# Antibody substitutions against a Corynebacterium M23 domain

The target was a peptidase M23 domain-containing protein from Corynebacterium.

Target sequence: MEHAKPVPGDVVTPYDPPAQRWLPGHRGVDLAAPIGSAVRASGDGVVHFAGMVAGTPTVSVMHADGIRTTYQPVRWSVRRGDRVRRGDVIGTLEAGQDPGLHWGALRGRDYLNPLDLLWLRPIVLKPVE

Starting antibody Fv, numbered sequentially along each chain: VH: EVQLQQSGAELVRPGSSVKISCKGSGYSFFNSEINWVKQRPGQGLEWIGQILLKYGFENYNGKFKGKATLTADKSSSTAYMQLSSLTSEDSAVYFCASTEYKKIKLKSFWGQGTSVTVSS VL: DIVLTQSPASLTVSLGQRATISCRASESLDIEDLNFFHWYQQKPGQPPKLLIYRASGLSSGIPARFSGSGSRTDFTLTINPVEADDVATYYCQQVFSTPKTFGGGTKLEIK

The predicted pose of the binder on its target:
Amino acid sequence: MEHAKPVPGDVVTPYDPPAQRWLPGHRGVDLAAPIGSAVRASGDGVVHFAGMVAGTPTVSVMHADGIRTTYQPVRWSVRRGDRVRRGDVIGTLEAGQDPGLHWGALRGRDYLNPLDLLWLRPIVLKPVE
Amino acid sequence: EVQLQQSGAELVRPGSSVKISCKGSGYSFFNSEINWVKQRPGQGLEWIGQILLKYGFENYNGKFKGKATLTADKSSSTAYMQLSSLTSEDSAVYFCASTEYKKIKLKSFWGQGTSVTVSS
Amino acid sequence: DIVLTQSPASLTVSLGQRATISCRASESLDIEDLNFFHWYQQKPGQPPKLLIYRASGLSSGIPARFSGSGSRTDFTLTINPVEADDVATYYCQQVFSTPKTFGGGTKLEIK
């Protein structure tokens, strides 16, 4: 699955997962972008969620490889079930507690560094031989 | 301590419009999600829509698009719902409800309800 | 739209007994360990009151005899023991998808 950054800006806050679940940390990356910037799906998928999570407007997208990406704070312009392609607008960036866009990635319940998605190449599993 | 005060009962004619107010006190109105709910006599609850003041947008149940219009006045801590082109199907009690998020917890507060009666 | 099916539509119990109300969603309501699902109580002439948030969290000021359980599509409200003050209609609600929807309600009466 090919991914691109959901906004063009540089990393402001790096991935820094907590040693234990209840401890502070950073379970995604923050990317620089002005408030009101278009936020784009990082890869092809289906919108899994568009709504409020703990008071923060949030979009998540389920990808075919089982990775789910999250985008907050985002004034969403999509709804659950919408099919999206990489680069499709899913909303606009809102003011949050931290500057920029928080971009996250999960497989099941495990957080991943979303920057690692940028180095993935499509694995083409075509009929061999 | 947190209260939502709604405007009084309305008796209106078919085809007219009505505007219901929902005034907050004792909490931060700007940071609240305001939901509107319809309840016909002896019937269940139906979600009309929401207005998120901090983020500046509204969501509607598609059934109420064109029927309901949600607005708010930040300076007076008041949310409004206008119902247009009224019919007997719009006769109901209408509630506003505030949802306040505290990290993983939430608090919910409801107005007392506004009765709207549409009679020909 | 996500359909919530409550059962039973009405329930009559004796004081001190256990009451159980079920709500089933047409789609899964969970994201990770969060269920976007609430329970409300409504007494005649009053607005709804939040009892249980996110399937299992007890709302502030609600007695511990109310509890919620379940996840994904199947949710249960339990009142144990039932007291006279619990005569009301109970509604489930999903807030996972727009439009937000409610179950049809369950009337609780005391023998």

All structures here were modeled, so every effect on binding is a prediction rather than a measurement.

## Trial 1: heavy G56R, light F36I and F96K

Heavy Gly56 in CDR-H2 grazed target Arg75. Light Phe36 in CDR-L1 and Phe96 in CDR-L3 lay against target Phe49, also reaching Val53 and Arg80, respectively. The calculation disfavored the variant and found no reliable pose. Aromatic packing may have been lost, and the new positive charges risked repelling the target's arginines.

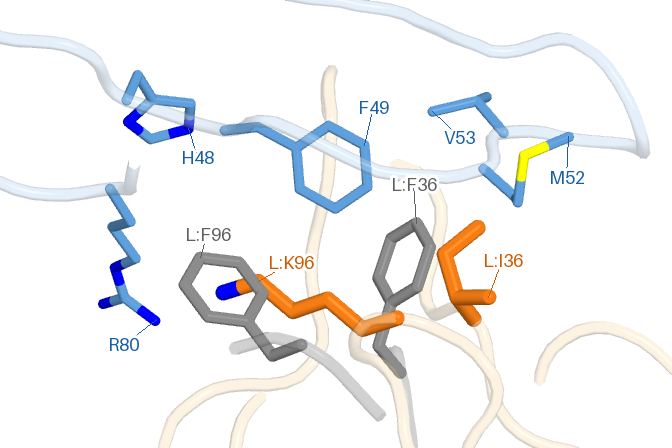
Light F96K and F36I near target Phe49, Val53 and Arg80, with old side chains gray, new ones orange and target residues blue. Here and below, any dashes link polar atoms that lie close in one sampled model; the text counts only contacts that most of the models share.

## Trial 2: heavy E33W and F57W, light D33G

Heavy Glu33 brushed target Met52, heavy Phe57 rested on target Arg75 and Trp76, and light Asp33 formed salt bridges with target Arg21 and Arg109. This set was disfavored, and its placement was uncertain. Glycine could not replace the charge pairing, and the tryptophans may have been too bulky.

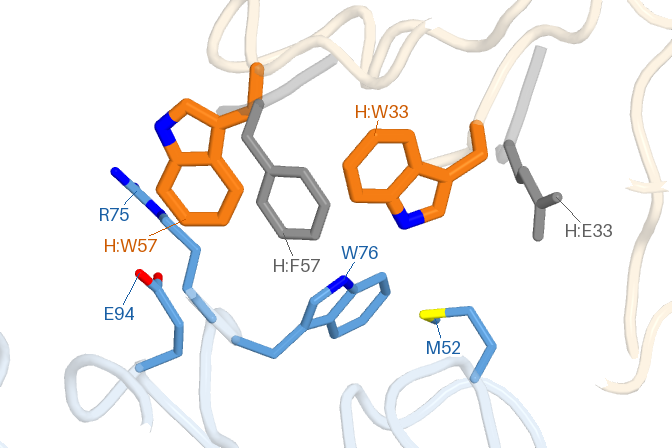
Heavy F57W and E33W, overlaid on the parent's pose, near target Met52, Arg75 and Trp76.

## Trial 3: heavy Y55W and F57M, light D30L

Heavy Tyr55 packed against target Met52, Pro57 and Glu94, hydrogen-bonding to the target's Gly55 backbone and, through its own backbone, to Arg75. Heavy Phe57 lay nearby, while light Asp30 had no lasting contact. The calculation disfavored these substitutions, leaving the pose unresolved. Tryptophan perhaps fitted the tyrosine's site poorly.

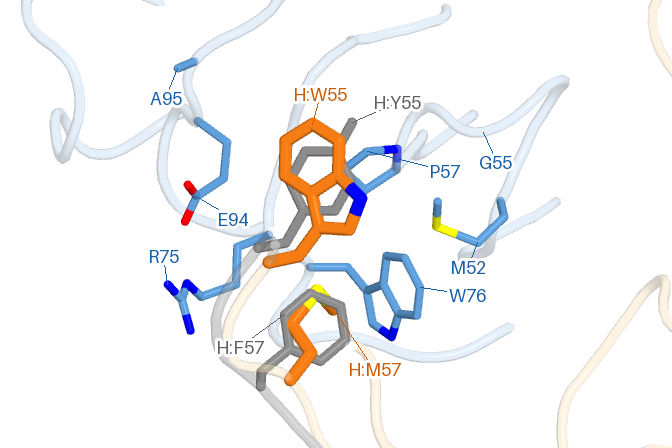
Heavy Y55W and F57M near target Met52, Gly55, Pro57, Arg75 and Trp76.

## Trial 4: heavy Y101A, light R54T and S97P

Heavy Tyr101 in CDR-H3 covered target Ala54 and Gly55. Light Arg54 and Ser97 skimmed target Ala54 and Arg80, respectively. The variant was disfavored, with no dependable pose. Alanine probably left the target loop uncovered, though proline could also have distorted CDR-L3.

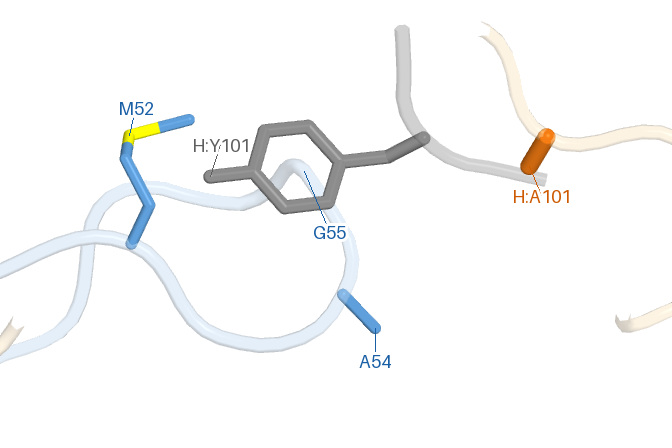
Heavy Y101A, overlaid on the parent's pose, near target Ala54 and Gly55.

## Trial 5: heavy F57M and K103D, light F96G

Heavy Phe57 contacted target Arg75 and Trp76, heavy Lys103 grazed target Ala54, and light Phe96 met target Phe49 and Arg80. Favored by the calculation, this variant became the parent.

Heavy Met57 kept the same partners, heavy Asp103 made no steady contact, and light Gly96 only brushed the target. Light Glu32 left target Leu106 for Val53 and Ser60. These contacts did not clearly explain the gain.

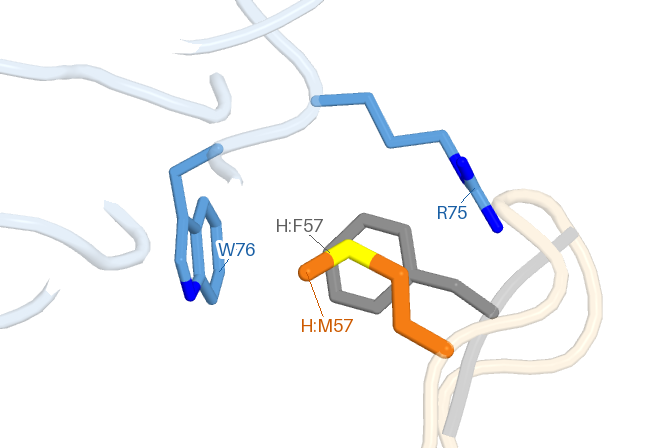
Heavy F57M beside target Arg75 and Trp76.

## Trial 6: light I31L, E32D and G96F

Light Ile31 lay on target Phe49. Light Glu32 touched target Phe49 and Val53, hydrogen-bonded to Ser60 and paired with Arg68, while light Gly96 skimmed target Phe49 and Arg80. The calculation favored the combination, which was carried forward.

Light Leu31 stayed on target Phe49, and the shorter light Asp32 kept only the salt bridge. The restored light Phe96 again packed against target Phe49 and Arg80, a plausible but unisolated source of the gain.

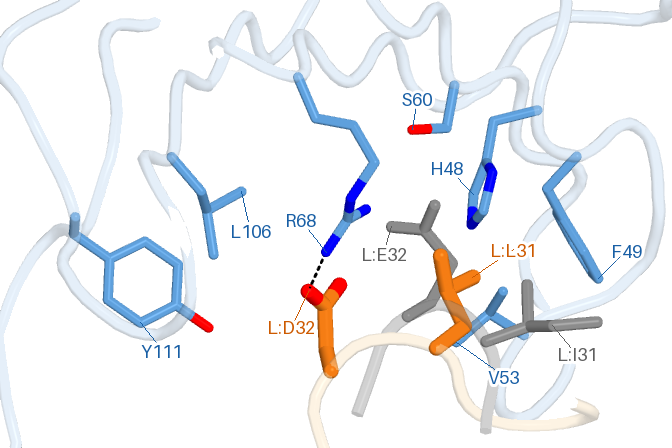
Light E32D and I31L near target Phe49, Val53, Ser60 and Arg68.

## Trial 7: heavy D103T, light F36D and S97R

Heavy Asp103 now grazed target Ala54, light Phe36 rested on target Phe49, and light Ser97 brushed target Arg80. These substitutions were strongly disfavored and gave no trustworthy pose. Aspartate against a hydrophobic patch and arginine beside another arginine were both likely liabilities.

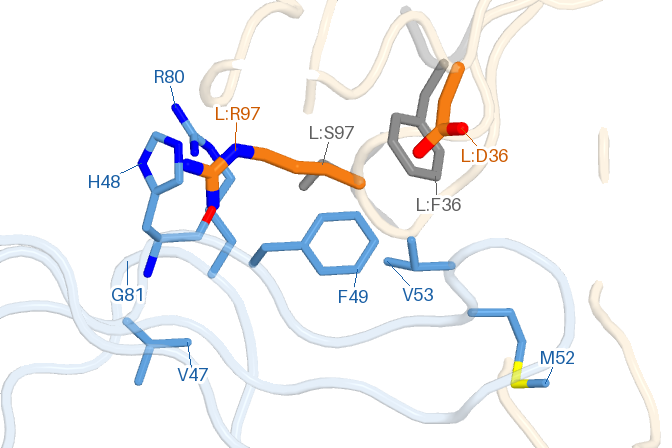
Light F36D and S97R, overlaid on the parent's pose, near target Phe49 and Arg80.

## Trial 8: heavy G56D, Y101W and I104D, light S97D

The heavy Gly56 backbone hydrogen-bonded to target Arg75, and heavy Tyr101 lay on target Gly55. Heavy Ile104 had no stable contact, and light Ser97 grazed target Arg80. The calculation favored this set, making it the parent.

Light Asp97 packed against target Arg80 and formed a salt bridge with it. Heavy Trp101 settled on target Ala54, and heavy Glu33 on target Met52. Heavy Asp56 kept the backbone bond, while heavy Asp104 stayed clear. Charge complementarity and the larger ring may both have helped.

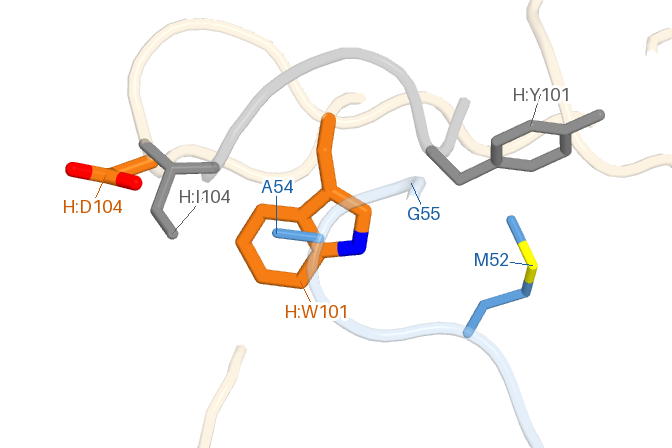
Heavy Y101W and I104D near target Met52, Ala54 and Gly55.

## Trial 9: heavy I34M, T99E and S108L

Heavy Ile34 in CDR-H1 and Thr99 and Ser108 in CDR-H3 made no persistent target contact. The calculation was essentially indifferent, so the parent stayed. The replacements made none either, which probably explained the tie.

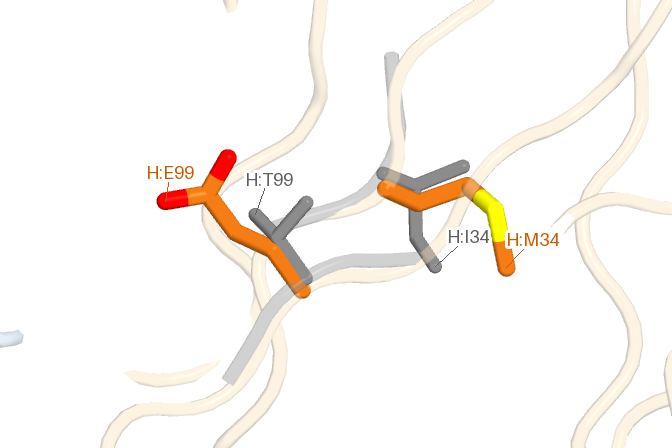
Heavy I34M and T99E, with no target residue close enough to draw.

## Trial 10: heavy N59G, light R54K and F96Y

Heavy Asn59 brushed target Trp76, light Arg54 brushed target Ala54, and light Phe96 packed against target Phe49 and Arg80. The variant was disfavored.

Light Tyr96 kept its partners, but both glancing contacts vanished. Light Asp33 stopped packing on target Arg109, while heavy Trp101 gained target Gly55. No single cause stood out.

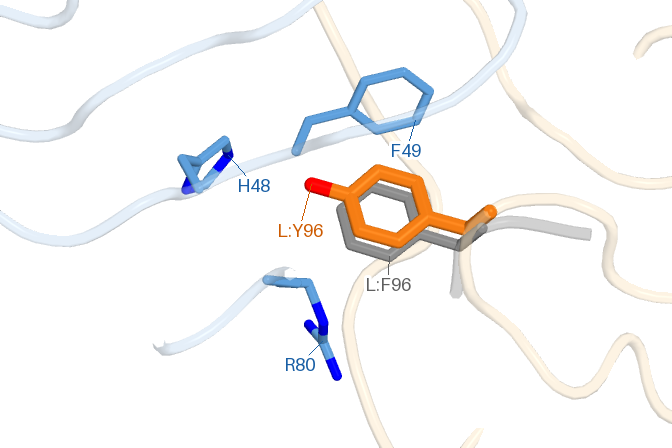
Light F96Y beside target His48, Phe49 and Arg80.

## Trial 11: heavy Y55R, light D30E, D32S and D97E

Heavy Tyr55 sat among target Met52, Gly55, Pro57 and Glu94. Light Asp30 grazed target His48, and light Asp32 and Asp97 paired with target Arg68 and Arg80. The calculation strongly disfavored the variant.

The antibody adopted a different pose. Heavy Arg55 paired with target Glu94 and bonded to the Ala95 backbone, but lost Met52 and Gly55. Light Glu30 and Ser32 disengaged, and light Glu97 moved onto target Phe49. The lost arginine pairings may have outweighed the new salt bridge.

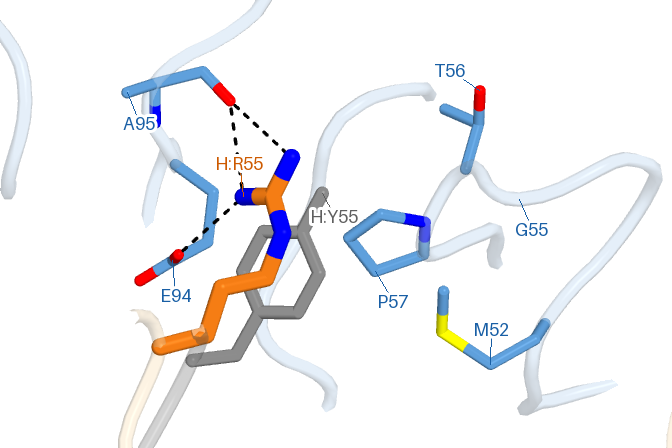
Heavy Y55R near target Met52, Pro57, Glu94 and Ala95.

## Trial 12: heavy L52Y, light E27S, L31V and F36Y

Heavy Leu52 packed against target Met52, and light Glu27 paired with target Arg80. Light Leu31 and Phe36 lay on target Phe49, with Phe36 also reaching Val53. This combination was heavily disfavored, and no convincing pose emerged. Removing a charge partner while reshaping the hydrophobic contacts was probably too disruptive.

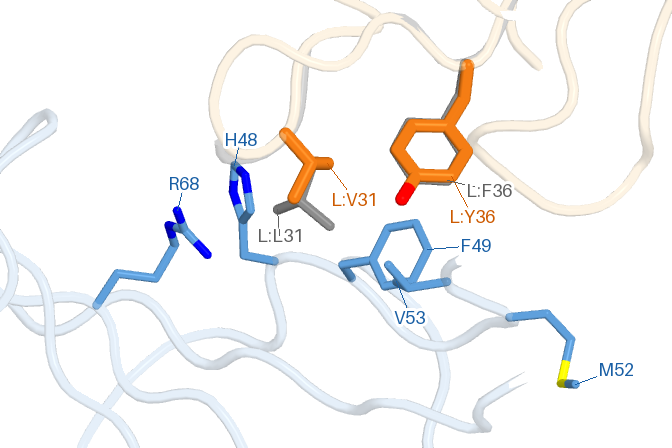
Light L31V and F36Y, overlaid on the parent's pose, near target Phe49 and Val53.

## Trial 13: heavy Y55L and D56Q, light D32Y and F36L

Heavy Tyr55 bonded to target Gly55, and the heavy Asp56 backbone to target Arg75. Light Asp32 paired with target Arg68, and light Phe36 covered target Phe49 and Val53. The calculation disfavored these substitutions by a wide margin.

Heavy Leu55 lost target Met52 and Gly55, though it and heavy Leu52 reached target Trp76. Heavy Gln56 only grazed target Arg75, and light Leu36 lost target Val53. Light Tyr32 bonded to target Ser60 and Thr70 and packed on Arg68 and Leu106, but these additions apparently could not offset the losses, including its salt bridge.

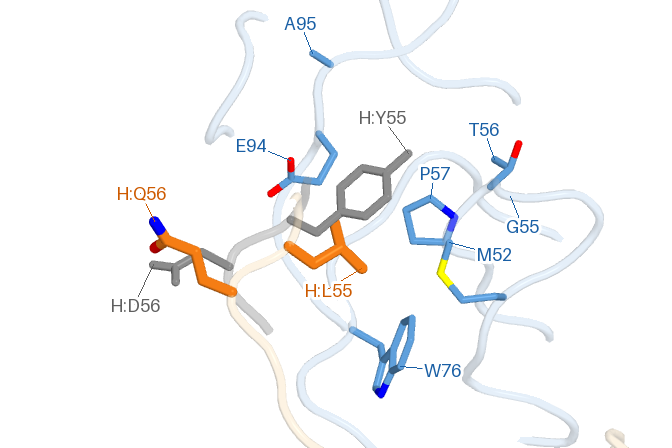
Heavy Y55L and D56Q near target Met52, Gly55, Pro57 and Trp76.

## Trial 14: heavy Y55F, light L31F and D32T

Heavy Tyr55 bonded to the target's Gly55 backbone, light Leu31 touched target Phe49, and light Asp32 paired with target Arg68. The variant was disfavored.

Heavy Phe55 preserved the packing but, lacking a hydroxyl, lost that bond. Light Thr32 merely brushed target Arg68. Light Phe31 spread onto target His48, Val53, Thr58 and Ser60, so broader packing seemingly did not repay the missing polar interactions.

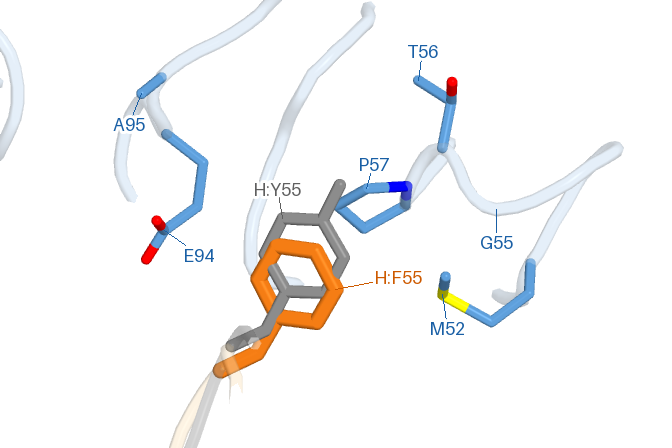
Heavy Y55F near target Met52, Gly55, Pro57 and Glu94.

## Trial 15: heavy N59M, light L31D and D33Q

Heavy Asn59 skimmed target Trp76, light Leu31 lay on target Phe49, and light Asp33 paired with target Arg21 and Arg109. Strongly disfavored, the variant could not be placed reliably. It likely suffered from adding charge at a hydrophobic site and removing it between arginines.

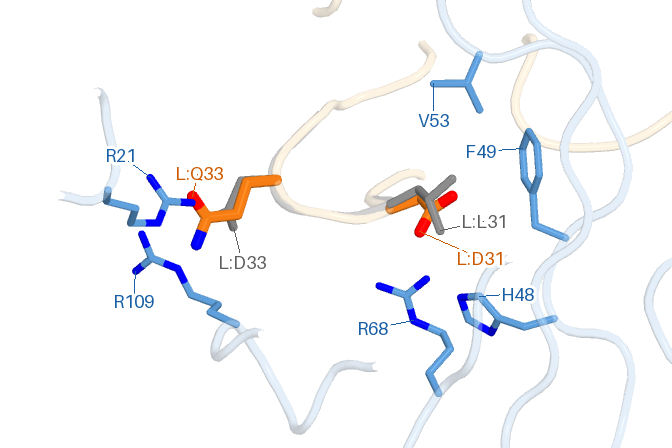
Light D33Q and L31D, overlaid on the parent's pose, near target Arg21, Phe49 and Arg109.

## Trial 16: heavy Y55H, light L31F and F96L

Heavy Tyr55 held its bond to target Gly55, while light Leu31 and Phe96 shared target Phe49, with Phe96 also against Arg80. The calculation sharply disfavored this set.

The pose shifted. Heavy His55 bonded to target Glu94 instead of Gly55, light Phe31 again spread out, and light Leu96 lost target Arg80. Packing on target Met52 by heavy Leu52, Arg109 by light Asp33 and Val53 by light Phe36 also disappeared, suggesting a poorer overall fit.

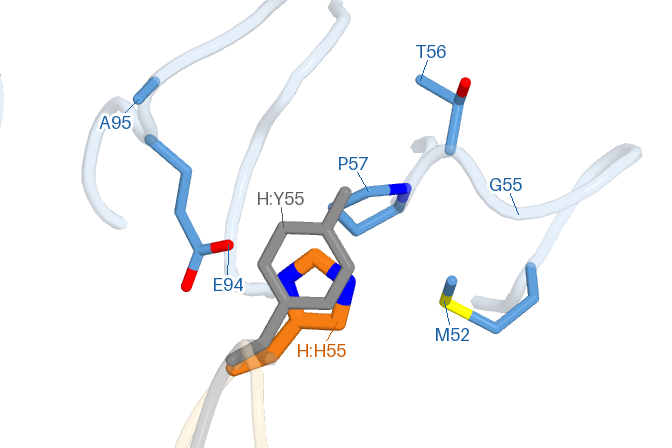
Heavy Y55H near target Met52, Gly55, Pro57 and Glu94.

## What the target wants from a binder

The best design came from trial 8. It had a confidently modeled interface and was strongly favored over the start. It carried heavy G56D, F57M, Y101W, K103D and I104D with light I31L, E32D and S97D.

Final sequence: VH: EVQLQQSGAELVRPGSSVKISCKGSGYSFFNSEINWVKQRPGQGLEWIGQILLKYDMENYNGKFKGKATLTADKSSSTAYMQLSSLTSEDSAVYFCASTEWKDDKLKSFWGQGTSVTVSS VL: DIVLTQSPASLTVSLGQRATISCRASESLDLDDLNFFHWYQQKPGQPPKLLIYRASGLSSGIPARFSGSGSRTDFTLTINPVEADDVATYYCQQVFDTPKTFGGGTKLEIK

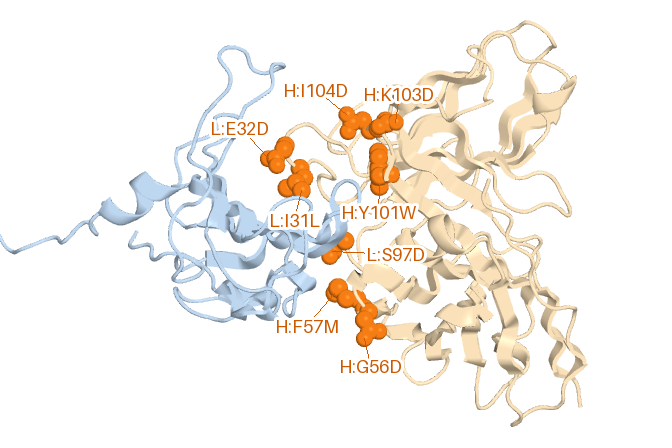
The final complex, with the target pale blue, the binder pale orange and side chains differing from the start as orange spheres.

Substitutions always came in groups, so preferences at individual positions remained inferences. The predictions favored acidic side chains facing the target's arginines: light Glu27 and Asp97 at Arg80, light Asp32 at Arg68, and light Asp33 at Arg21 and Arg109. They also favored hydrophobic cover for target Phe49, supplied by light Leu31, Phe36 and Phe96, although a favored variant tolerated glycine at light 96.

On the heavy chain, the predictions favored Tyr55, whose ring packed against target Met52, Pro57 and Glu94 while its hydroxyl could bond to Gly55. Every variant replacing it was disfavored. Around it, heavy Leu52 and Glu33 met target Met52, heavy Asp56 and Met57 engaged target Arg75, and the large ring of heavy Trp101 covered target Ala54.

The changes to avoid, by these predictions, were neutralizing the light-chain acids, placing positive charge near the target's arginines, putting acids against target Phe49, and replacing heavy Tyr55 or light Phe36.